# Mutations in a minibinder against a YchJ family protein

The binder covers a sheet of strands, an adjoining helix and nearby loops on its target, a YchJ family metal-binding protein from Limnobaculum zhutongyuii. All structures and changes in binding described here are computed, not measured.

Target sequence: MPVIYRARLHIAHSFEHTQWLGLNIVATTEQGNESYVEFVAKYLDTQTQQQHSLHERSHFIKLHGSWYYTSGIKPQVGRNELCPCGSMKKYKKCCGK

Starting binder, 69 residues: DNFGKLLIIALIYAALKIIKSNKLSKEAQYSMVRQNKEMLEENKSEFTEEEYEQMIKTLEKKEKIIESR

Modelled complex:
């Protein structure tokens, strides 16, 4: 997982106007030339002090040895389910506010 | 490890969506683009030349759009 580690280290060094607060990998799949990555990223706008989260299931295809991003959707999460960010809080009390 | 590089690609395209929504300050939008360019450069060896060039060109285009706001 060295690439994920480098992505997390980059987030830790970003103190300018966007500060990344965390990254949780919810699920991954890979089958031949098709892959999905589902994640939750949390970040802070330091100018406004507003916290944000992004929950996405990204889709990729491989063509001629290179991967291409094709789409990203926001997965449905029940209000009373555990938040996909990994906080152990209900979604409605965490990223679903 | 395809998983790690796919995550970086996903984060870059997610950042483009965040910037397009225009909910961040202009300074935060620009900072996010710079951070993604740095992340891409630091992990360049994980990508094919085509993967890297597509992402860097996309980030540079978005940077110009932010500058025009």

The binder's first helix lies across a hydrophobic patch that includes target Leu23, Phe39 and Phe60. Its second helix runs past target His17, Thr18 and Trp20, and its third meets target Ser66 and Trp67. Each trial mutates the best binder so far, called the parent sequence.

## Trial 1: Glu50Asp and Glu51Asp

Applying Glu50Asp and Glu51Asp lowers predicted binding sharply. In the third helix, Glu51 rests on target Ser66 and hydrogen bonds to the Trp67 backbone, while Glu50 only grazes Ser66 and Tyr68. Aspartate keeps the charge but has less reach and favors helices less. Either effect could matter, but the variant yields no reliable pose to interpret.

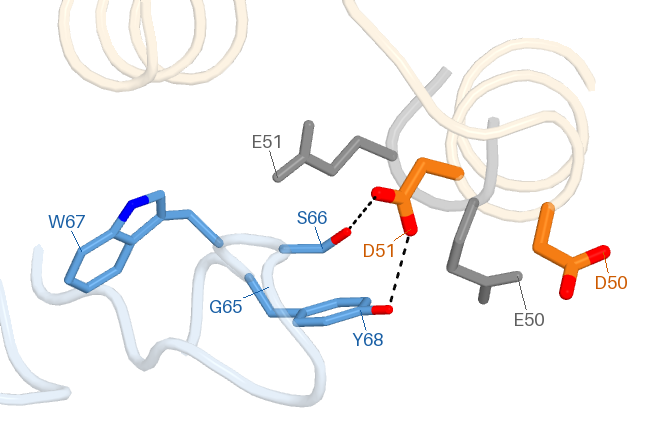
Glu50Asp and Glu51Asp near target Ser66, Trp67 and Tyr68, with old side chains in gray, new ones in orange and target residues in blue. Throughout, dashed lines are the polar contacts of just the one model drawn; the text counts only contacts that most of the models share.

## Trial 2: Glu38Ala and Thr48Ser

Glu38Ala with Thr48Ser registers a drop in predicted affinity. Ser48, in a loop, keeps threonine's hydrogen bond to target Ser66. In the second helix, Ala38 gives up glutamate's contact with target His10, and binder Phe3 also loses target Ile25. The lost packing may explain the drop, though neither mutation is isolated.

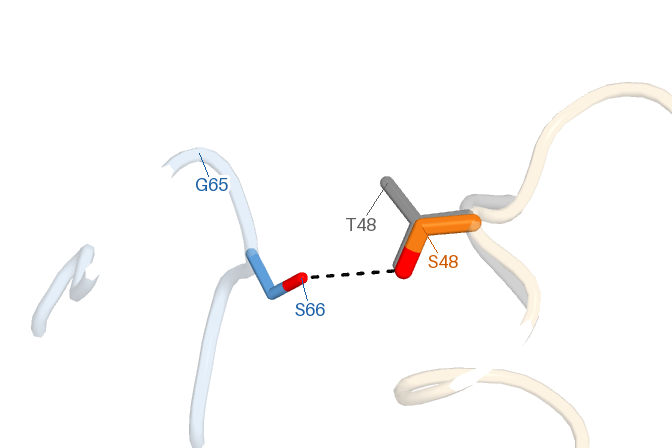
Thr48Ser beside target Gly65 and Ser66.

## Trial 3: Glu38Arg

Under Glu38Arg, predicted affinity goes up. Where glutamate lies against target His10, arginine forms a salt bridge with target Glu16. A long, positive side chain plausibly suits this acidic neighbor better than a negative one. Glu38Arg joins the parent sequence.

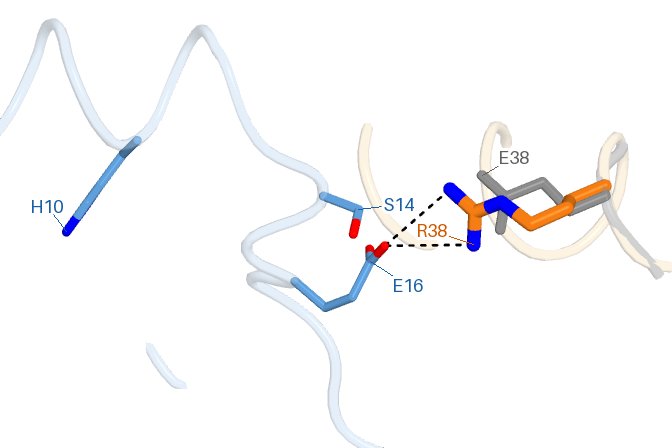
Glu38Arg with target His10, Ser14 and Glu16.

## Trial 4: Met32Thr and Glu50Ser

Against the parent sequence, the Met32Thr and Glu50Ser variant ranks lower for predicted binding. Met32, in the second helix, packs against target Trp20 and Tyr43, whereas threonine hydrogen bonds to target Thr18. Ser50 likewise trades packing on target Ser66 and Tyr68 for a hydrogen bond to Tyr68. The new polar contacts apparently do not repay the lost packing.

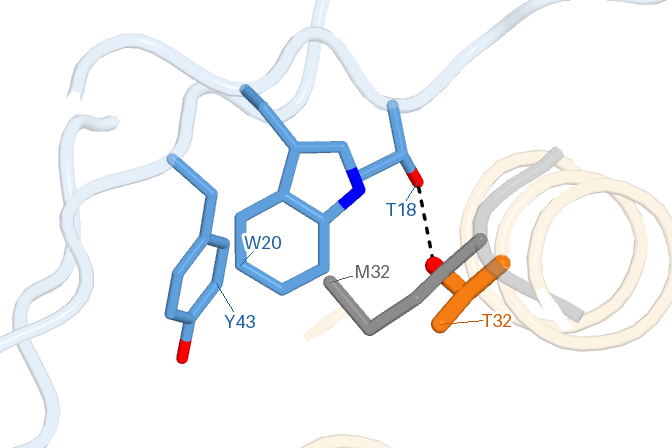
Met32Thr with target Thr18, Trp20 and Tyr43.

## Trial 5: Ala14Asn

The Ala14Asn variant is predicted to engage the target far less strongly than the parent sequence. Ala14, in the first helix, sits on target Phe39, while asparagine touches target Leu54 and hydrogen bonds to Glu56. Binder Leu11 and Ile18 lose target Leu23 and Leu54, respectively, and binder Lys17 exchanges its bond to the target Gly72 backbone for one to Tyr69. The larger, polar side chain may disturb its neighbors in this parent sequence.

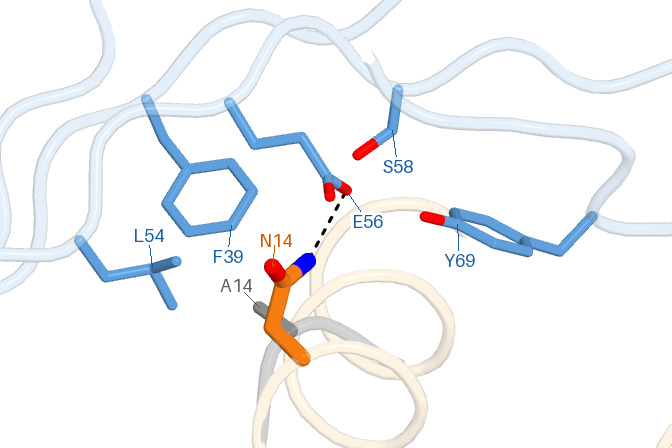
Ala14Asn among target Phe39, Leu54, Glu56, Ser58 and Tyr69.

## Trial 6: Ala10Gly and Leu24Met

With Ala10Gly and Leu24Met, the variant is expected to bind more weakly than the parent sequence. Glycine removes the methyl group resting on target Phe39 and may loosen the first helix. In the following loop, Leu24 contacts target Tyr43, Asp45 and His52, but methionine keeps only Tyr43. Either loss could be responsible.

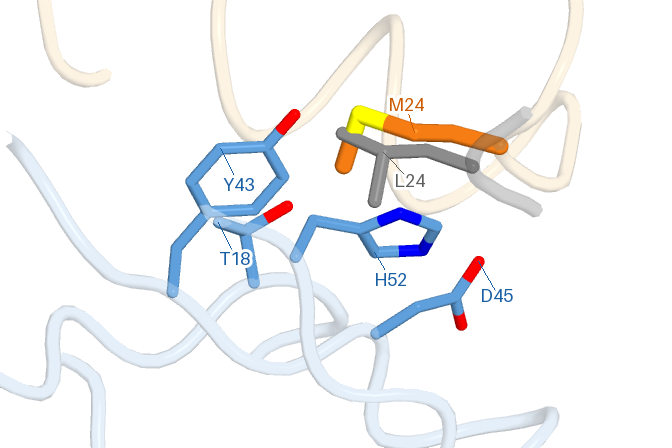
Leu24Met with target Thr18, Tyr43, Asp45 and His52.

## Trial 7: Asn2His

Applying Asn2His leaves predicted binding about the same. Near the binder's N-terminus, histidine preserves asparagine's hydrogen bond to target Glu30 and adds packing against Glu30 and Trp67. Both side chains can donate a hydrogen bond, which may make them interchangeable here. The parent sequence keeps Asn2.

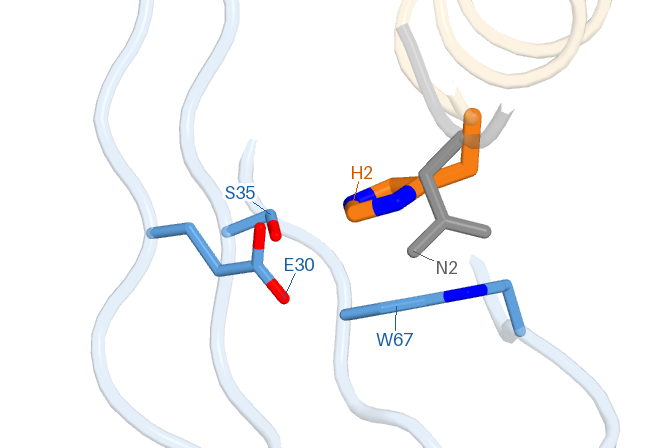
Asn2His beside target Glu30, Ser35 and Trp67.

## Trial 8: Ala28Phe

Ala28Phe registers a large fall in predicted affinity. Ala28, in the second helix, nestles against target His17 and Asp45, with its backbone hydrogen bonded to Thr18. The variant adopts a different pose, placing Phe28 on target Ser35, Val37, Phe60 and Trp67. The original site probably has no room for the ring.

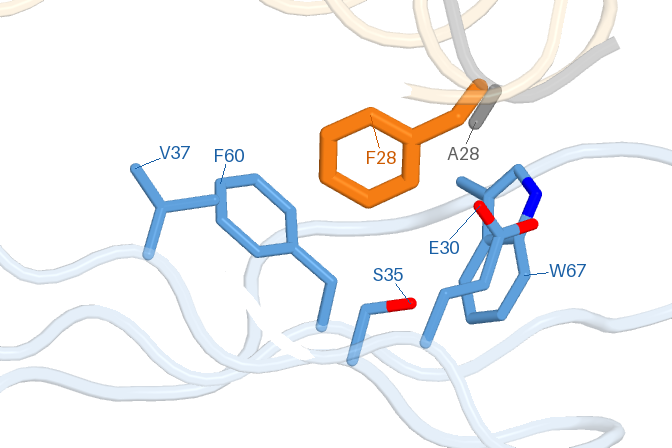
Ala28Phe with target Glu30, Ser35, Val37, Phe60 and Trp67, the old binder superimposed on the new pose.

## Trial 9: Glu27Lys and Gln54Arg

Under Glu27Lys and Gln54Arg, predicted affinity rises. Lys27, in the second helix, lies against target His17 and Gln47 just as glutamate does. In the third helix, Arg54 retains glutamine's packing on target Tyr68 and adds a hydrogen bond to the Trp67 backbone. That bond may help, as may the added positive charge, but the trial cannot apportion credit. Both mutations join the parent sequence.

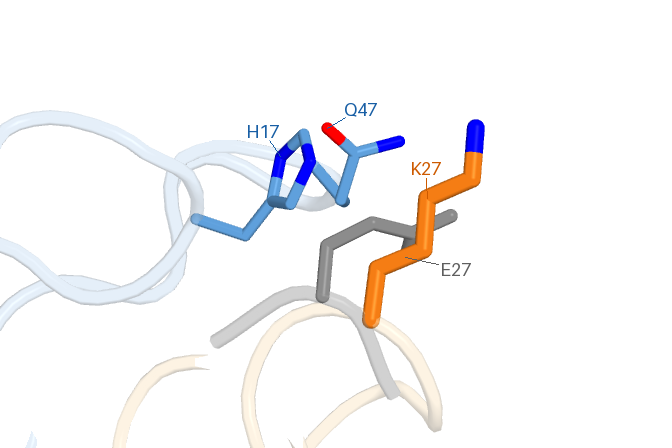
Glu27Lys beside target His17 and Gln47.

## Trial 10: Tyr13Ile

Compared with the parent sequence, Tyr13Ile ranks far lower for predicted binding. Tyr13, in the first helix, rests against target Tyr69. Isoleucine touches target Phe39 and Phe60 as well, but the pose shifts, and binder Asn2, Phe3 and Leu6 lose target Trp67, Thr28 and Phe60, respectively. The flat ring may seat the helix in a way that a branched side chain cannot.

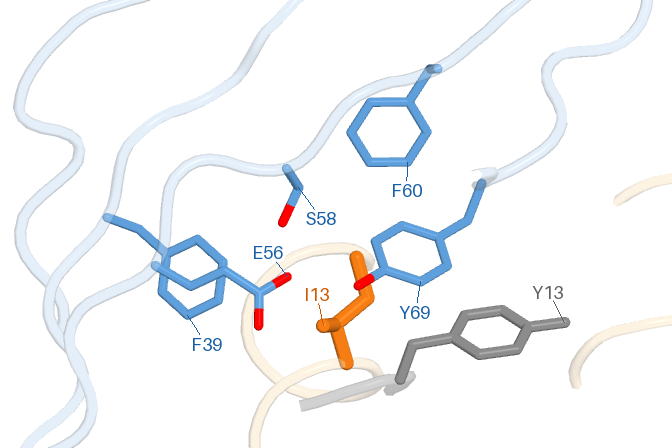
Tyr13Ile among target Phe39, Glu56, Ser58, Phe60 and Tyr69.

## Trial 11: Lys17Val and Lys23Gln

The Lys17Val and Lys23Gln variant is predicted to hold the target much less strongly than the parent sequence. Lys17, in the first helix, forms a salt bridge with target Glu56 and a hydrogen bond to the Gly72 backbone. Valine can make neither and lands on target Ile11 and Phe15 in a different pose. Binder loop position 23 makes only glancing contact before and after, so Lys17Val is the likelier cause.

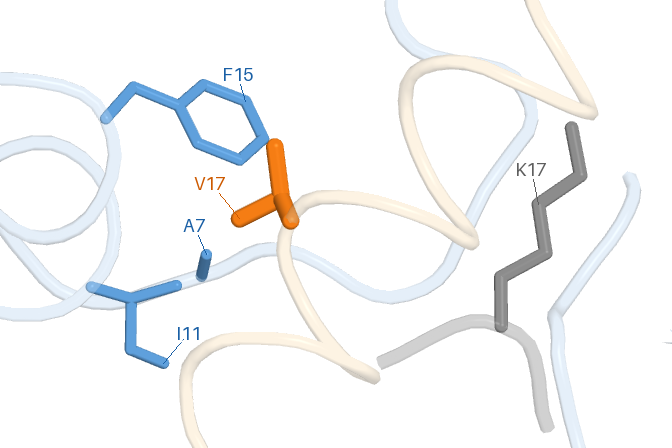
Lys17Val with target Ala7, Ile11 and Phe15, the old binder superimposed on the new pose.

## Trial 12: Tyr52Phe

The Tyr52Phe variant and the parent sequence are expected to bind about equally. Neither ring makes lasting contact with the target from this third-helix position, so the hydroxyl appears dispensable. The parent sequence is unchanged.

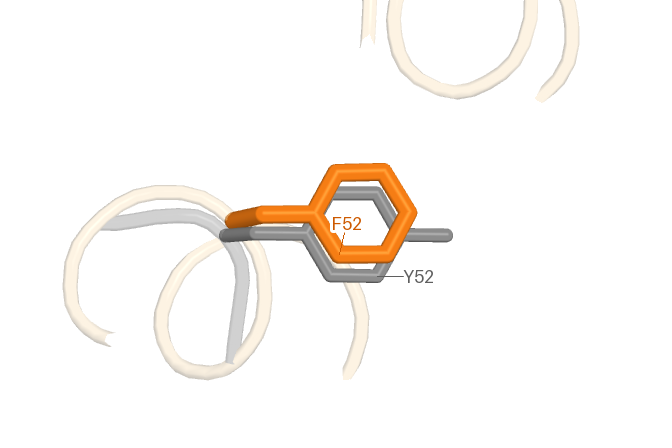
Tyr52Phe, with no target residue near enough to draw.

## Trial 13: Leu11Ala

Applying Leu11Ala reduces predicted binding greatly. Leu11, in the first helix, packs against target Leu23 and Phe39, and alanine keeps neither contact. The pose shifts, costing binder Lys17 its bond to target Gly72 and binder Ser25 and Lys27 their contacts with target Gln47. Leucine's hydrophobic bulk seems to anchor the wider interface.

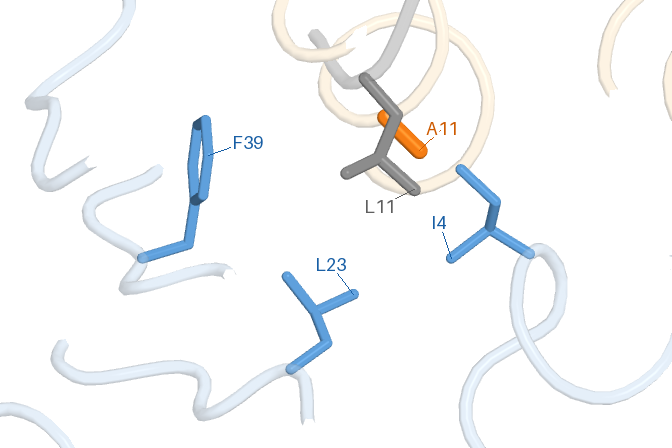
Leu11Ala with target Ile4, Leu23 and Phe39.

## Trial 14: Asn2His and Tyr13Ile

Asn2His with Tyr13Ile registers a steep decline in predicted affinity. Ile13 again spreads onto target Phe39 and Phe60 in a shifted pose. His2 only brushes target Glu30, lacking asparagine's hydrogen bond to it and contact with Trp67. Tyr13Ile alone produces a similar result, so it probably drives this one.

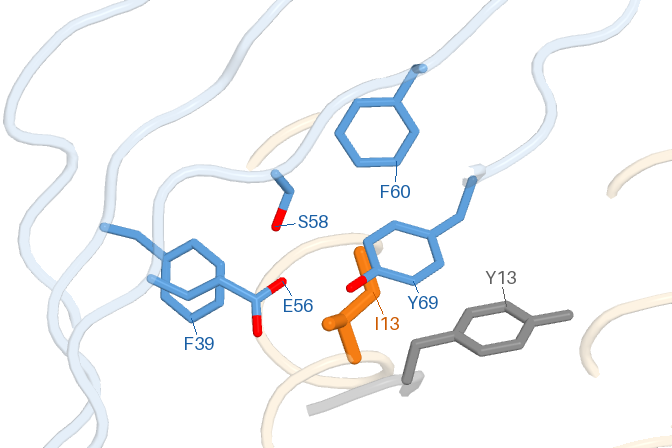
Tyr13Ile in the double mutant, with target Phe39, Glu56, Ser58, Phe60 and Tyr69.

## Trial 15: Arg54Phe

Under Arg54Phe, predicted affinity goes down. Phenylalanine replaces neither arginine's hydrogen bond to the target Trp67 backbone nor its packing on Tyr68, and binder Glu50 loses its own bond to Tyr68. Despite these aromatic neighbors, the site seems to prefer a long, flexible hydrogen bond donor.

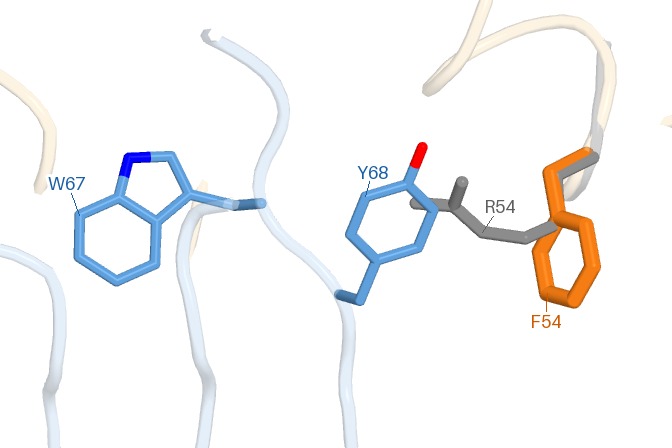
Arg54Phe near target Trp67 and Tyr68.

## Trial 16: Lys27Leu and Ala28Ser

The Lys27Leu and Ala28Ser variant ranks below the parent sequence for predicted binding. Leu27 keeps target Gln47 but loses His17. Ser28 gains hydrogen bonds to target Asp45 and Thr46, and its backbone bond moves from Thr18 to Gln19. The pose shifts, and binder Ser31 loses its bonds to the target His17 and Thr18 backbone. Even a hydroxyl at position 28 may displace the helix, although Leu27 could contribute.

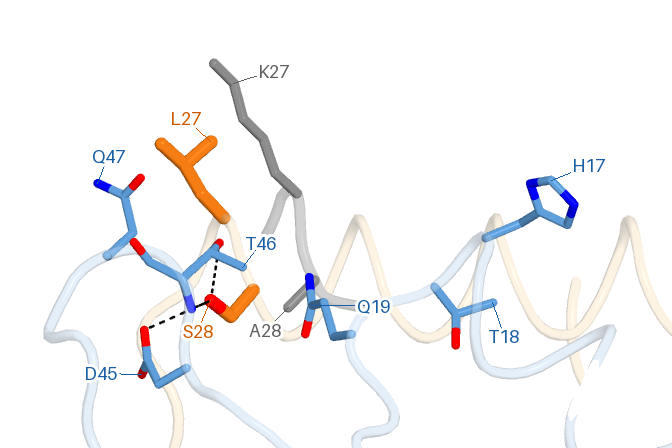
Lys27Leu and Ala28Ser with target His17, Thr18, Gln19, Asp45, Thr46 and Gln47.

## Trial 17: Ile9Met and Ala14Asn

The Ile9Met and Ala14Asn variant is predicted to engage the target about as strongly as the parent sequence. In the first helix, Met9 keeps isoleucine's contact with target Phe60 and also reaches Trp67. Asn14 again trades target Phe39 for Leu54 and Glu56, yet without the large penalty of trial 5. Met9 may compensate, but the parent sequence has also changed, and the contacts do not settle the cause. Neither mutation is carried forward.

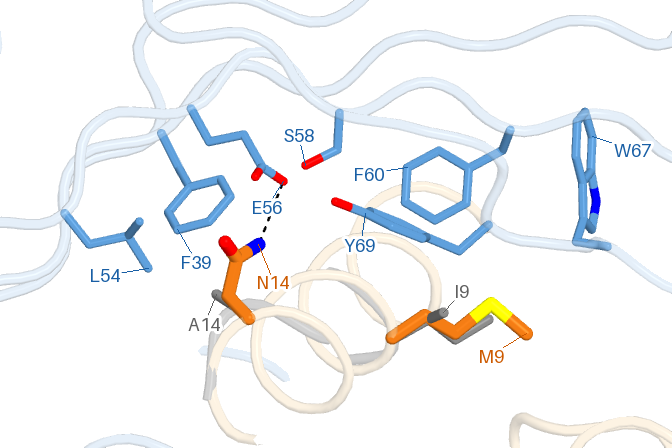
Ile9Met and Ala14Asn with target Phe39, Leu54, Glu56, Ser58, Phe60, Trp67 and Tyr69.

## The final design

The best design carries Glu27Lys, Glu38Arg and Gln54Arg and is predicted to bind better than the starting binder. Its interface is modelled with confidence. Here Arg38 rests against target His10, and its earlier salt bridge to Glu16 is not a firm feature.

Final sequence: DNFGKLLIIALIYAALKIIKSNKLSKKAQYSMVRQNKRMLEENKSEFTEEEYERMIKTLEKKEKIIESR

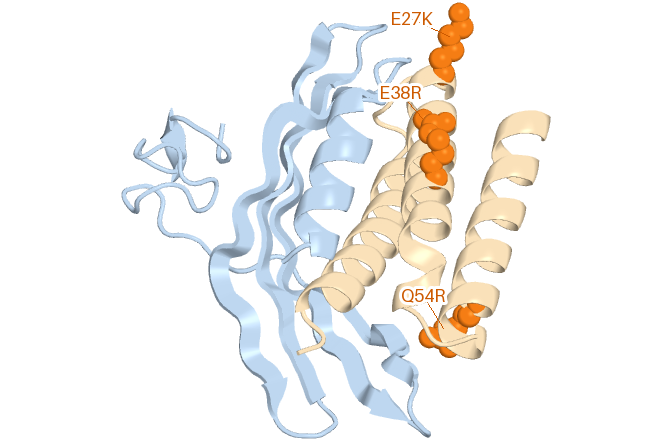
The final complex, with the target in pale blue, the binder in pale orange and side chains that differ from the start as orange spheres.

## What the predictions favor

Along the binder's first helix, the predictions favor a bulky hydrophobic Leu11 on target Leu23 and Phe39, and an aromatic Tyr13 against target Tyr69. Binder Ala28 is best kept small, and alanine is the safer choice at position 14, where asparagine is tolerated in only one of two settings. Paired mutations suggest, less firmly, keeping binder Lys17 for target Glu56, along with the packing of binder Ala10, Leu24 and Met32.

Around this core, the predictions favor long, positive side chains: binder Arg38 near target His10 and Glu16, and Arg54 reaching the target Trp67 backbone. Binder Lys27 is compatible with these, though its own benefit is untested, and positions 2 and 52 accept conservative changes. Designs should avoid shortening binder Glu50 and Glu51 together, or adding local contacts that move the binder out of its pose.